Q: An arginine juts from a helix beside a strand, marking the site on our target, the putative anti-sigma factor antagonist from Ilumatobacter.

The target sequence is: MREPSGQLDLEIVVRGEIGHPRAELRVAGEFDRLQVGRFDKAATALSEAIEQLTVDLSRTTIIDSAALGSLVRLRHALDRRGCTLRVVVATPFQETVLRVSGLFDFLGVEVGDRP

The starting nanobody, numbered sequentially along its chain, is: QVQLVESGGGLVQAGASLRLSCAASGSTSNIRIIKTGWYRQAPGKQRELVAAILGDGGLKNYADSVKGRFTISRDRAKNMVYLQMNSLKPEDTAVYYCNFLVLRNSNLDDSWGQGTQVTVSS

Predicted starting complex, target first:
């Protein structure tokens, strides 16, 4: 029996006021090369109807170079649409990955409370 | 999968009204509907948002060009979404597409209808 590996769970919360919709895309589990397609599809579809997208990485256990590439591409796409991107991390591992990659400031990463 | 069928398009004169309907069918049980909306695409232009309802609270968002003239609504029991289009203008001429963004078992399903033509003559 083959067990699945590389699980990524996505949760979506819609917020905001009339005319100023916002969404939070919460990412849990392994955010890696095998899963970036699901993330990209979700982020793109949400961004079309909102003015701010928060990507909450606080429950991720893996973030690899493909995932970082996905976030960079998302930042550029949202800039073109006038949709603000926020990225939230919570653990020292997550923070370190973003800092070592050189993307912490570029992505405007915020360190949130640990769940 | 959710399948979407639009209806209600047609040819009308400027100033007239039309009501578009979108029926969702297929595997609609045990899904969370994140967004329902109407988009349009005129020849040679990019598809643009017209109106959307987001989340369970029914947060509505309209393109500036249609505010005050178009109203989006939904019937959750029938999985229907509607677009009431009043005071139609020639610039509203486009193919109108219904869109449902649904979450099923942590997977997003971004479903689109085939479109219904709206033509507004001057």
């Amino acid at each position: 029996m083959r067990e699945p590996s590389g699980q990524l769970d996505l949760e979506i919360v819609v917020r905001g006021e009339i005319g100023h919709p916002r969404a939070e895309l919460r990412v849990a589990g392994e955010f890696d090369r095998l899963q970036v397609g699901r993330f990209d599809k979700a982020a793109t579809a949400l961004s079309e109807a909102i003015e701010q997208l928060t990507v909450d990485l606080s429950r991720t256990t893996i973030i690899d170079s493909a995932a970082l590439g996905s976030l960079v591409r998302l930042r550029h796409a949202l800039d073109r649409r006038g949709c603000t991107l926020r990225v939230v991390v919570a653990t020292p591992f997550q923070e370190t990955v973003l800092r070592v990659s050189g993307l912490f400031d570029f992505l405007g990463v915020e360190v949130g409370d640990r769940p | 999968q959710v399948q979407l069928v639009e209806s209600g398009g047609g040819l009308v004169q400027a100033g007239a009204s039309l009501r578009l309907s979108c029926a969702a069918s297929g595997s609609t049980s045990n899904i969370r509907i994140i967004k329902t909306g109407w988009y349009r695409q005129a020849p040679g232009k990019q598809r643009e948002l017209v109106a959307a309802i987001l989340g369970d609270g029914g947060l509505k968002n309209y393109a500036d060009s249609v505010k005050g003239r178009f109203t989006i609504s939904r019937d959750r029991a029938k999985n229907m979404v509607y677009l009431q289009m009043n005071s139609l203008k020639p610039e509203d001429t486009a193919v109108y597409y219904c869109n449902f963004l649904v979450l099923r078992n942590s997977n997003l399903d971004d479903s689109w209808g085939q479109g219904t033509q709206v033509t507004v003559s001057s």

How do they meet?

A: The binder's three CDR loops and a framework leucine cover the target's strand around Ile12, the loop after it, and the helix from Arg38 to Ala49. None of these binders has been made or assayed, so structures and outcomes alike are computed. Each mutant is compared with the baseline, the best design so far.

Q: What does Leu108Ile do in the binder's CDR3?

A: It is predicted to improve binding and becomes the baseline. Leucine lies against target Ile12 and Ala42; isoleucine keeps Ala42, trades Ile12 for Lys41, and hydrogen-bonds to that lysine through its backbone. Binder Ser106 also gains contact with target Asp9. Branching nearer the backbone may suit this helix surface.

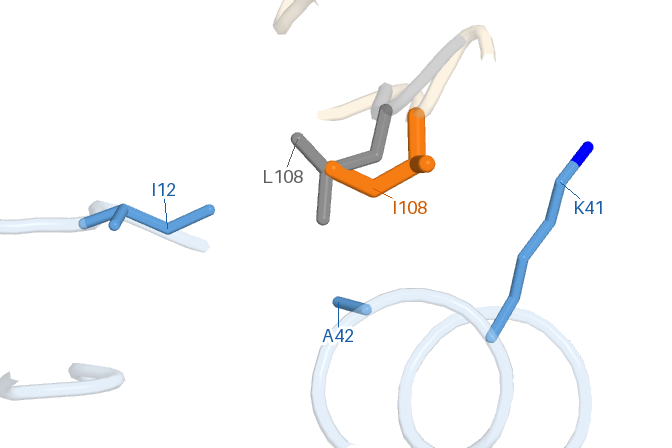
Leu108Ile, with the old side chain gray, the new one orange, and target Ile12, Lys41 and Ala42 blue. In every panel, a dashed line is a polar contact in that particular model; the text counts only contacts that most of the models share.

Q: What about Arg32Met, Leu54Trp and Ser106Phe together?

A: They are predicted to impair binding severely, so the baseline stands. The mutant cannot be placed reliably. Methionine cannot keep binder Arg32's salt bridge to target Glu11, and tryptophan may crowd target Val14, Pro21 and Ala49, but neither effect is isolated.

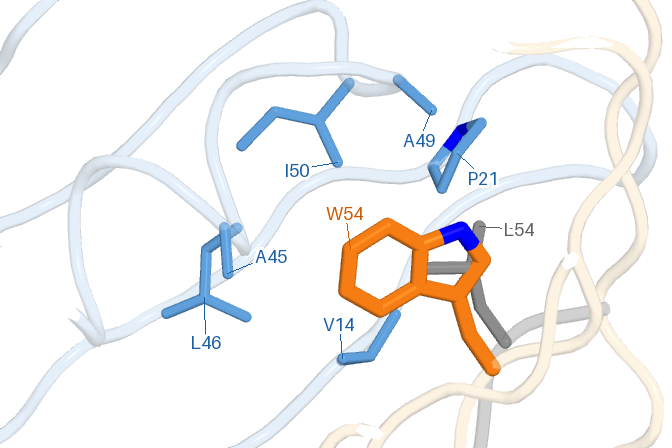
Leu54Trp among target Val14, Pro21, Leu46 and Ala49.

Q: And Arg32Trp, Leu101Phe and Ser106Pro?

A: Predicted binding is greatly impaired, and the set is dropped. With no trustworthy pose, causes are guesses: proline lacks the hydroxyl and backbone NH with which serine could bond to target Leu10, while the aromatic rings may be too bulky.

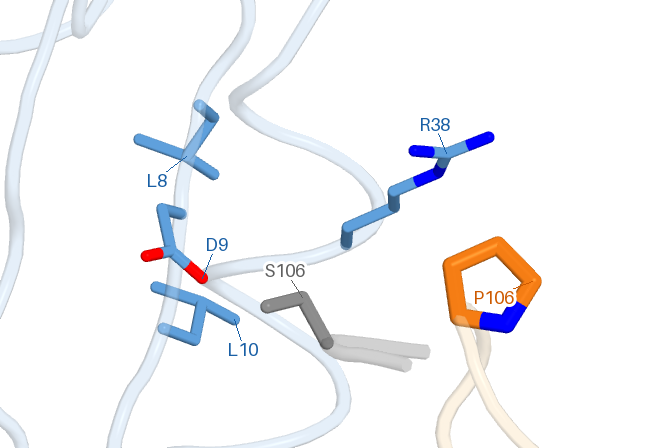
Ser106Pro beside target Asp9, Leu10 and Arg38.

Q: How does Gly57Lys with Asn107Asp fare?

A: The pair is predicted to improve binding, and both carry forward. Binder residue 107 exchanges a hydrogen bond for a salt bridge with target Arg38, while residue 57 has no lasting target contact before or after. Charge pairing is a plausible but unproven cause. The gain comes despite binder Leu59 leaving target Pro21 and binder Ser106 losing its bond to target Leu10.

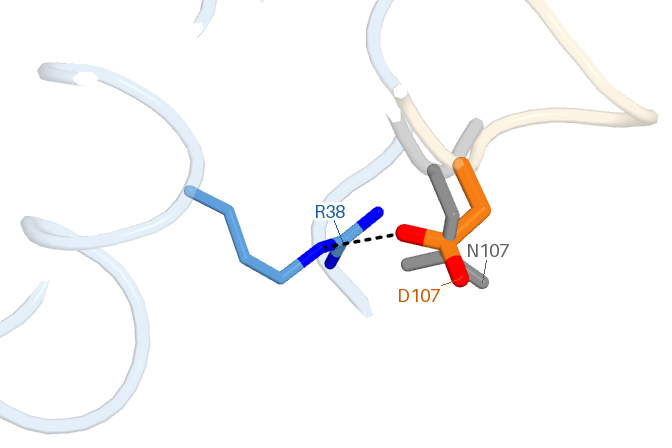
Asn107Asp facing target Arg38.

Q: What happens with Lys35Trp in CDR1?

A: This mutation alone is predicted to impair binding sharply, so lysine stays. It hydrogen-bonds to the backbone of target Ala45, whereas the mutant has no dependable bound arrangement. A rigid ring probably cannot substitute for that slender polar reach.

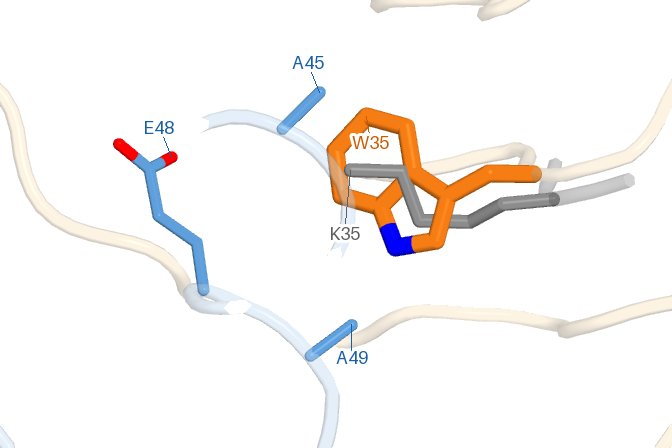
Lys35Trp near target Ala45, Glu48 and Ala49.

Q: And Leu101Glu with Ile108Asp?

A: A large impairment of binding is predicted, and neither is kept. The original side chains cover target Ala42, Ala45 and Leu46. The mutant's placement is uncertain, but burying acids against that nonpolar face is likely costly.

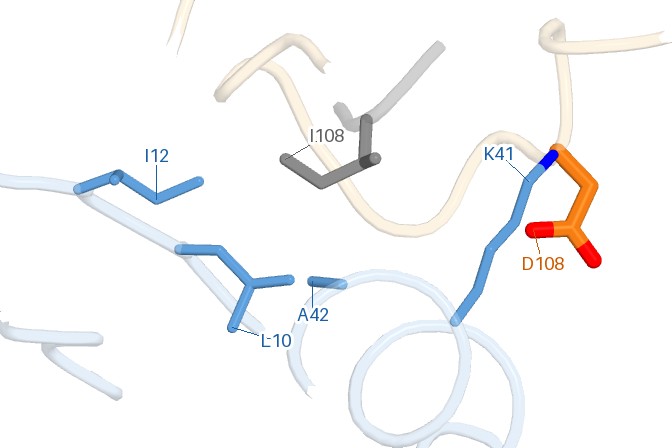
Ile108Asp, overlaid on the baseline pose, with target Leu10, Ile12, Lys41 and Ala42.

Q: What does Ser106Ile do?

A: It is predicted to impair binding, so serine remains. Both residues hydrogen-bond through their backbone to target Arg38, leaving the loss unexplained by contacts.

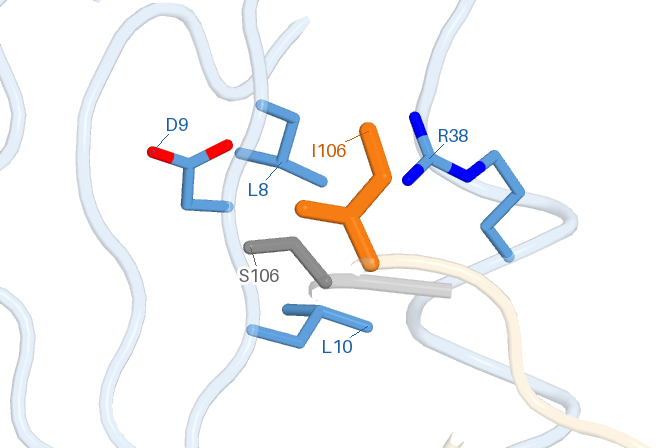
Ser106Ile alongside target Leu8, Asp9, Leu10 and Arg38.

Q: How about Leu103Gln, also in CDR3?

A: Binding is predicted to improve, making this the baseline. Leucine merely rests on target Glu11, whereas glutamine hydrogen-bonds to the backbone of Leu10 and Ile12. An amide, both donor and acceptor, seems suited to this strand. Binder Ser106 also pairs backbones with target Leu10, and binder Ile108 reaches target Leu10 and Ile12, although binder Lys60 loses its backbone bond to target Gly19.

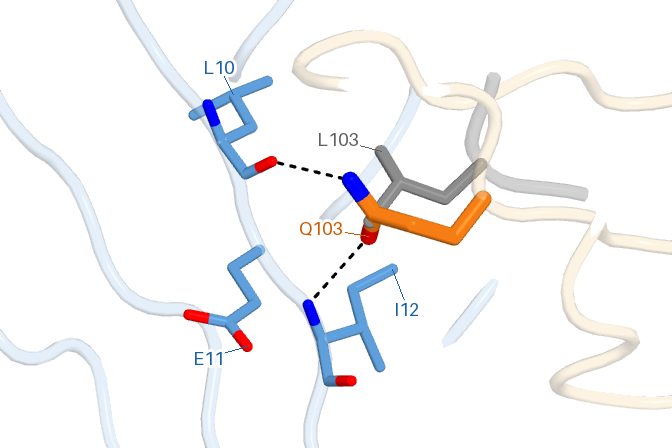
Leu103Gln along target Leu10, Glu11 and Ile12.

Q: What of Leu54Phe, Leu59Ile and Ile108Leu?

A: Together they are predicted to impair binding heavily and are discarded. On the target, phenylalanine trades Pro21 for Leu46 and Ile50, isoleucine trades Ile18 for Pro21, and the restored leucine loses Leu10. Strand hydrogen bonds from binder Gln103 to target Ile12 and binder Ser106 to target Leu10 also vanish, suggesting that these shapes disturb the wider fit.

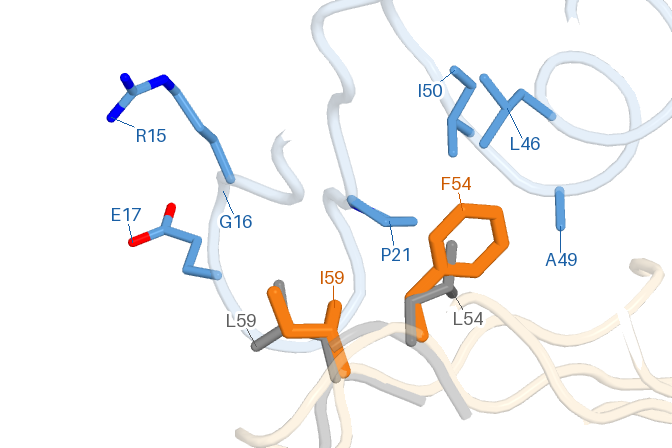
Leu59Ile and Leu54Phe with target Gly16, Glu17, Pro21, Leu46, Ala49 and Ile50.

Q: And Asn61Thr in CDR2?

A: Predicted binding is essentially unchanged, and the baseline stays. Asparagine touches target Pro21 and hydrogen-bonds to Ala49's backbone; threonine simply leans on Ala49. Contact with target Glu48 passes from binder Tyr39 to Leu49, and binder Leu59 regains target Pro21, so the changes may cancel.

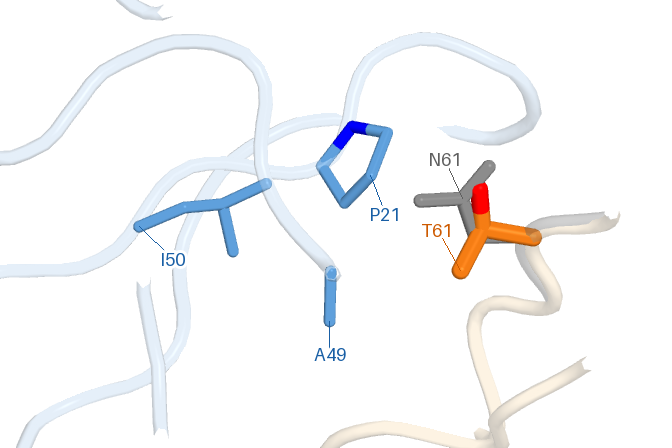
Asn61Thr near target Pro21, Ala49 and Ile50.

Q: What does Leu59Val do?

A: Valine is predicted to impair binding and is not kept. Leucine spans target Gly16, Glu17 and Ile18, while valine touches only Pro21, apparently too short for the loop. Binder Ser106 also loses its backbone pairing with target Leu10.

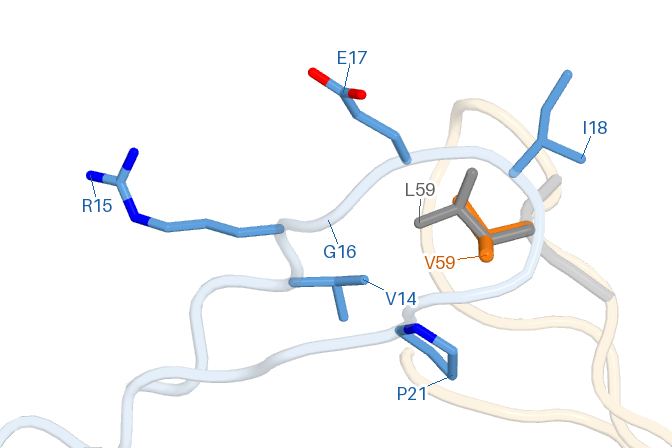
Leu59Val beside target Gly16, Glu17, Ile18 and Pro21.

Q: How do Ala52Val, Asn61Thr and Ser106Arg fare together?

A: They are predicted to improve binding, and all enter the baseline. Arginine forms a salt bridge with target Asp9 and retains the Leu10 backbone pairing, though the bond to target Arg38 goes. Threonine hydrogen-bonds to the backbone of target Ala49, a residue that valine, like alanine, only grazes. The salt bridge is an appealing explanation, but no mutant isolates it.

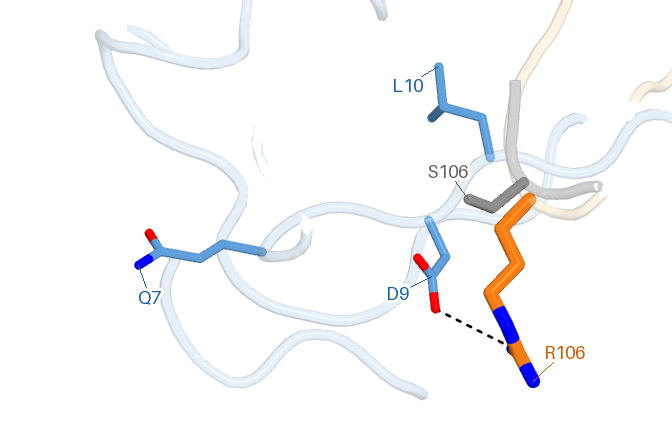
Ser106Arg with target Gln7, Asp9 and Leu10.

Q: What about Lys35Leu, Thr61Asn and Asp107Ala?

A: The prediction is greatly impaired binding, so the baseline holds. These positions lose their bonds to the target's Ala45 and Ala49 backbones and the salt bridge to Arg38. A new bridge between binder Arg47 and target Glu48 apparently cannot compensate.

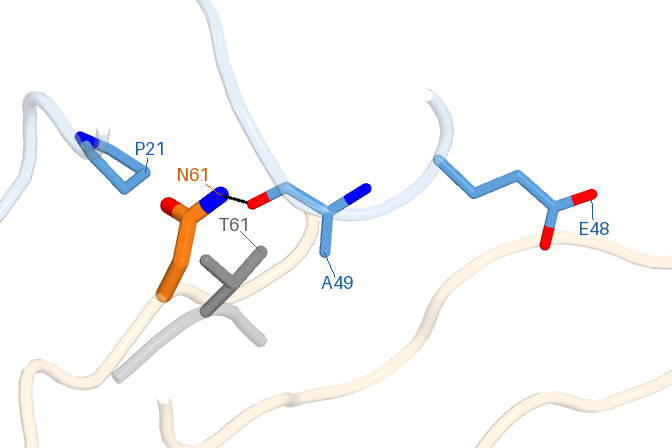
Thr61Asn near target Pro21, Glu48 and Ala49.

Q: And Val52Met?

A: It is predicted to impair binding severely, and valine stays. Methionine makes fuller contact with target Ala49, but binder Leu49 loses target Glu48 and Ala49, and binder Leu54 loses target Pro21. The longer side chain may wedge its neighbours away.

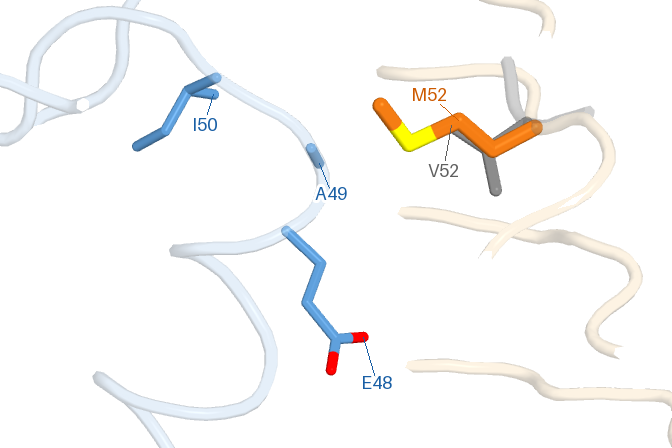
Val52Met facing target Glu48, Ala49 and Ile50.

Q: What happens with Asp107Gln?

A: Predicted binding holds level, so aspartate is retained. The salt bridge with target Arg38 becomes a hydrogen bond. A polar partner thus seems sufficient here, which cautions against crediting charge alone for the earlier gain.

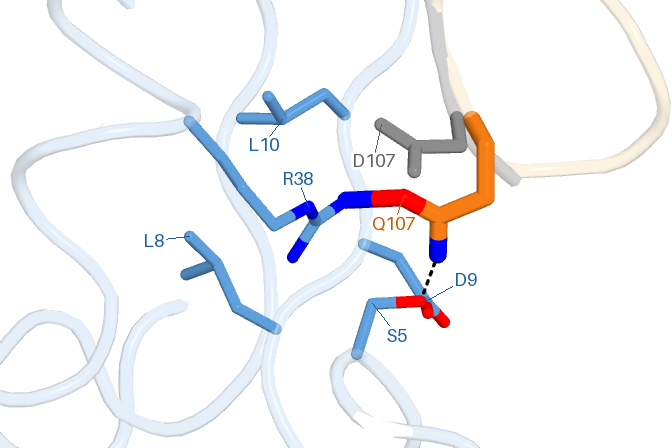
Asp107Gln with target Leu8, Asp9, Leu10 and Arg38.

Q: And Leu101Phe with Asp110Gly?

A: This pair is predicted to impair binding greatly and is set aside. Phenylalanine keeps target Ala45 but leaves Leu46 for Ile12 and Ala42, while glycine removes a faint touch on Ala45. Ring bulk or added loop flexibility could be responsible.

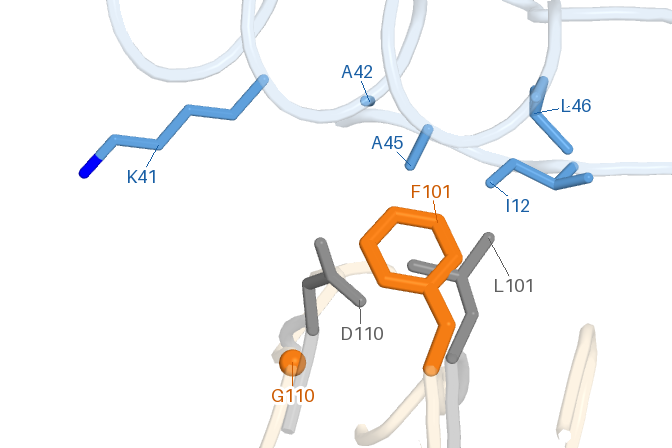
Leu101Phe and Asp110Gly with target Ile12, Ala42, Ala45 and Leu46.

Q: Which design is best overall?

A: The one carrying Ala52Val, Gly57Lys, Asn61Thr, Leu103Gln, Ser106Arg, Asn107Asp and Leu108Ile. It is predicted to bind far better than the start, with a confidently modelled interface.

Its sequence is: QVQLVESGGGLVQAGASLRLSCAASGSTSNIRIIKTGWYRQAPGKQRELVAVILGDKGLKTYADSVKGRFTISRDRAKNMVYLQMNSLKPEDTAVYYCNFLVQRNRDIDDSWGQGTQVTVSS

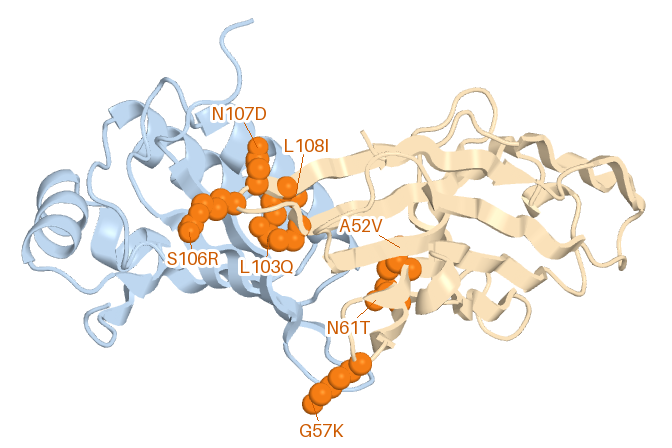
The final complex, with the target pale blue, the binder pale orange, and side chains that differ from the start as orange spheres.

Q: What does this target want from a binder?

A: The predictions favor aliphatic side chains of the right shape: binder Leu101 and Ile108 on the nonpolar helix face and adjoining strand, Leu54 against target Val14, Pro21 and Ala49, and Leu59 along the loop. They also favor hydrogen bonds to the target's backbone, most clearly from binder Gln103 and Lys35, with Arg32 and Thr61 supplying others. Binder Arg106 pairs with target Asp9, while target Arg38 accepts aspartate or glutamine at binder position 107.

They disfavor tryptophan at binder position 35, methionine at 52, valine at 59 and isoleucine at 106. Aromatics at 54 or 101 and acids against the nonpolar helix face also look best avoided, though that evidence comes only from combined mutations.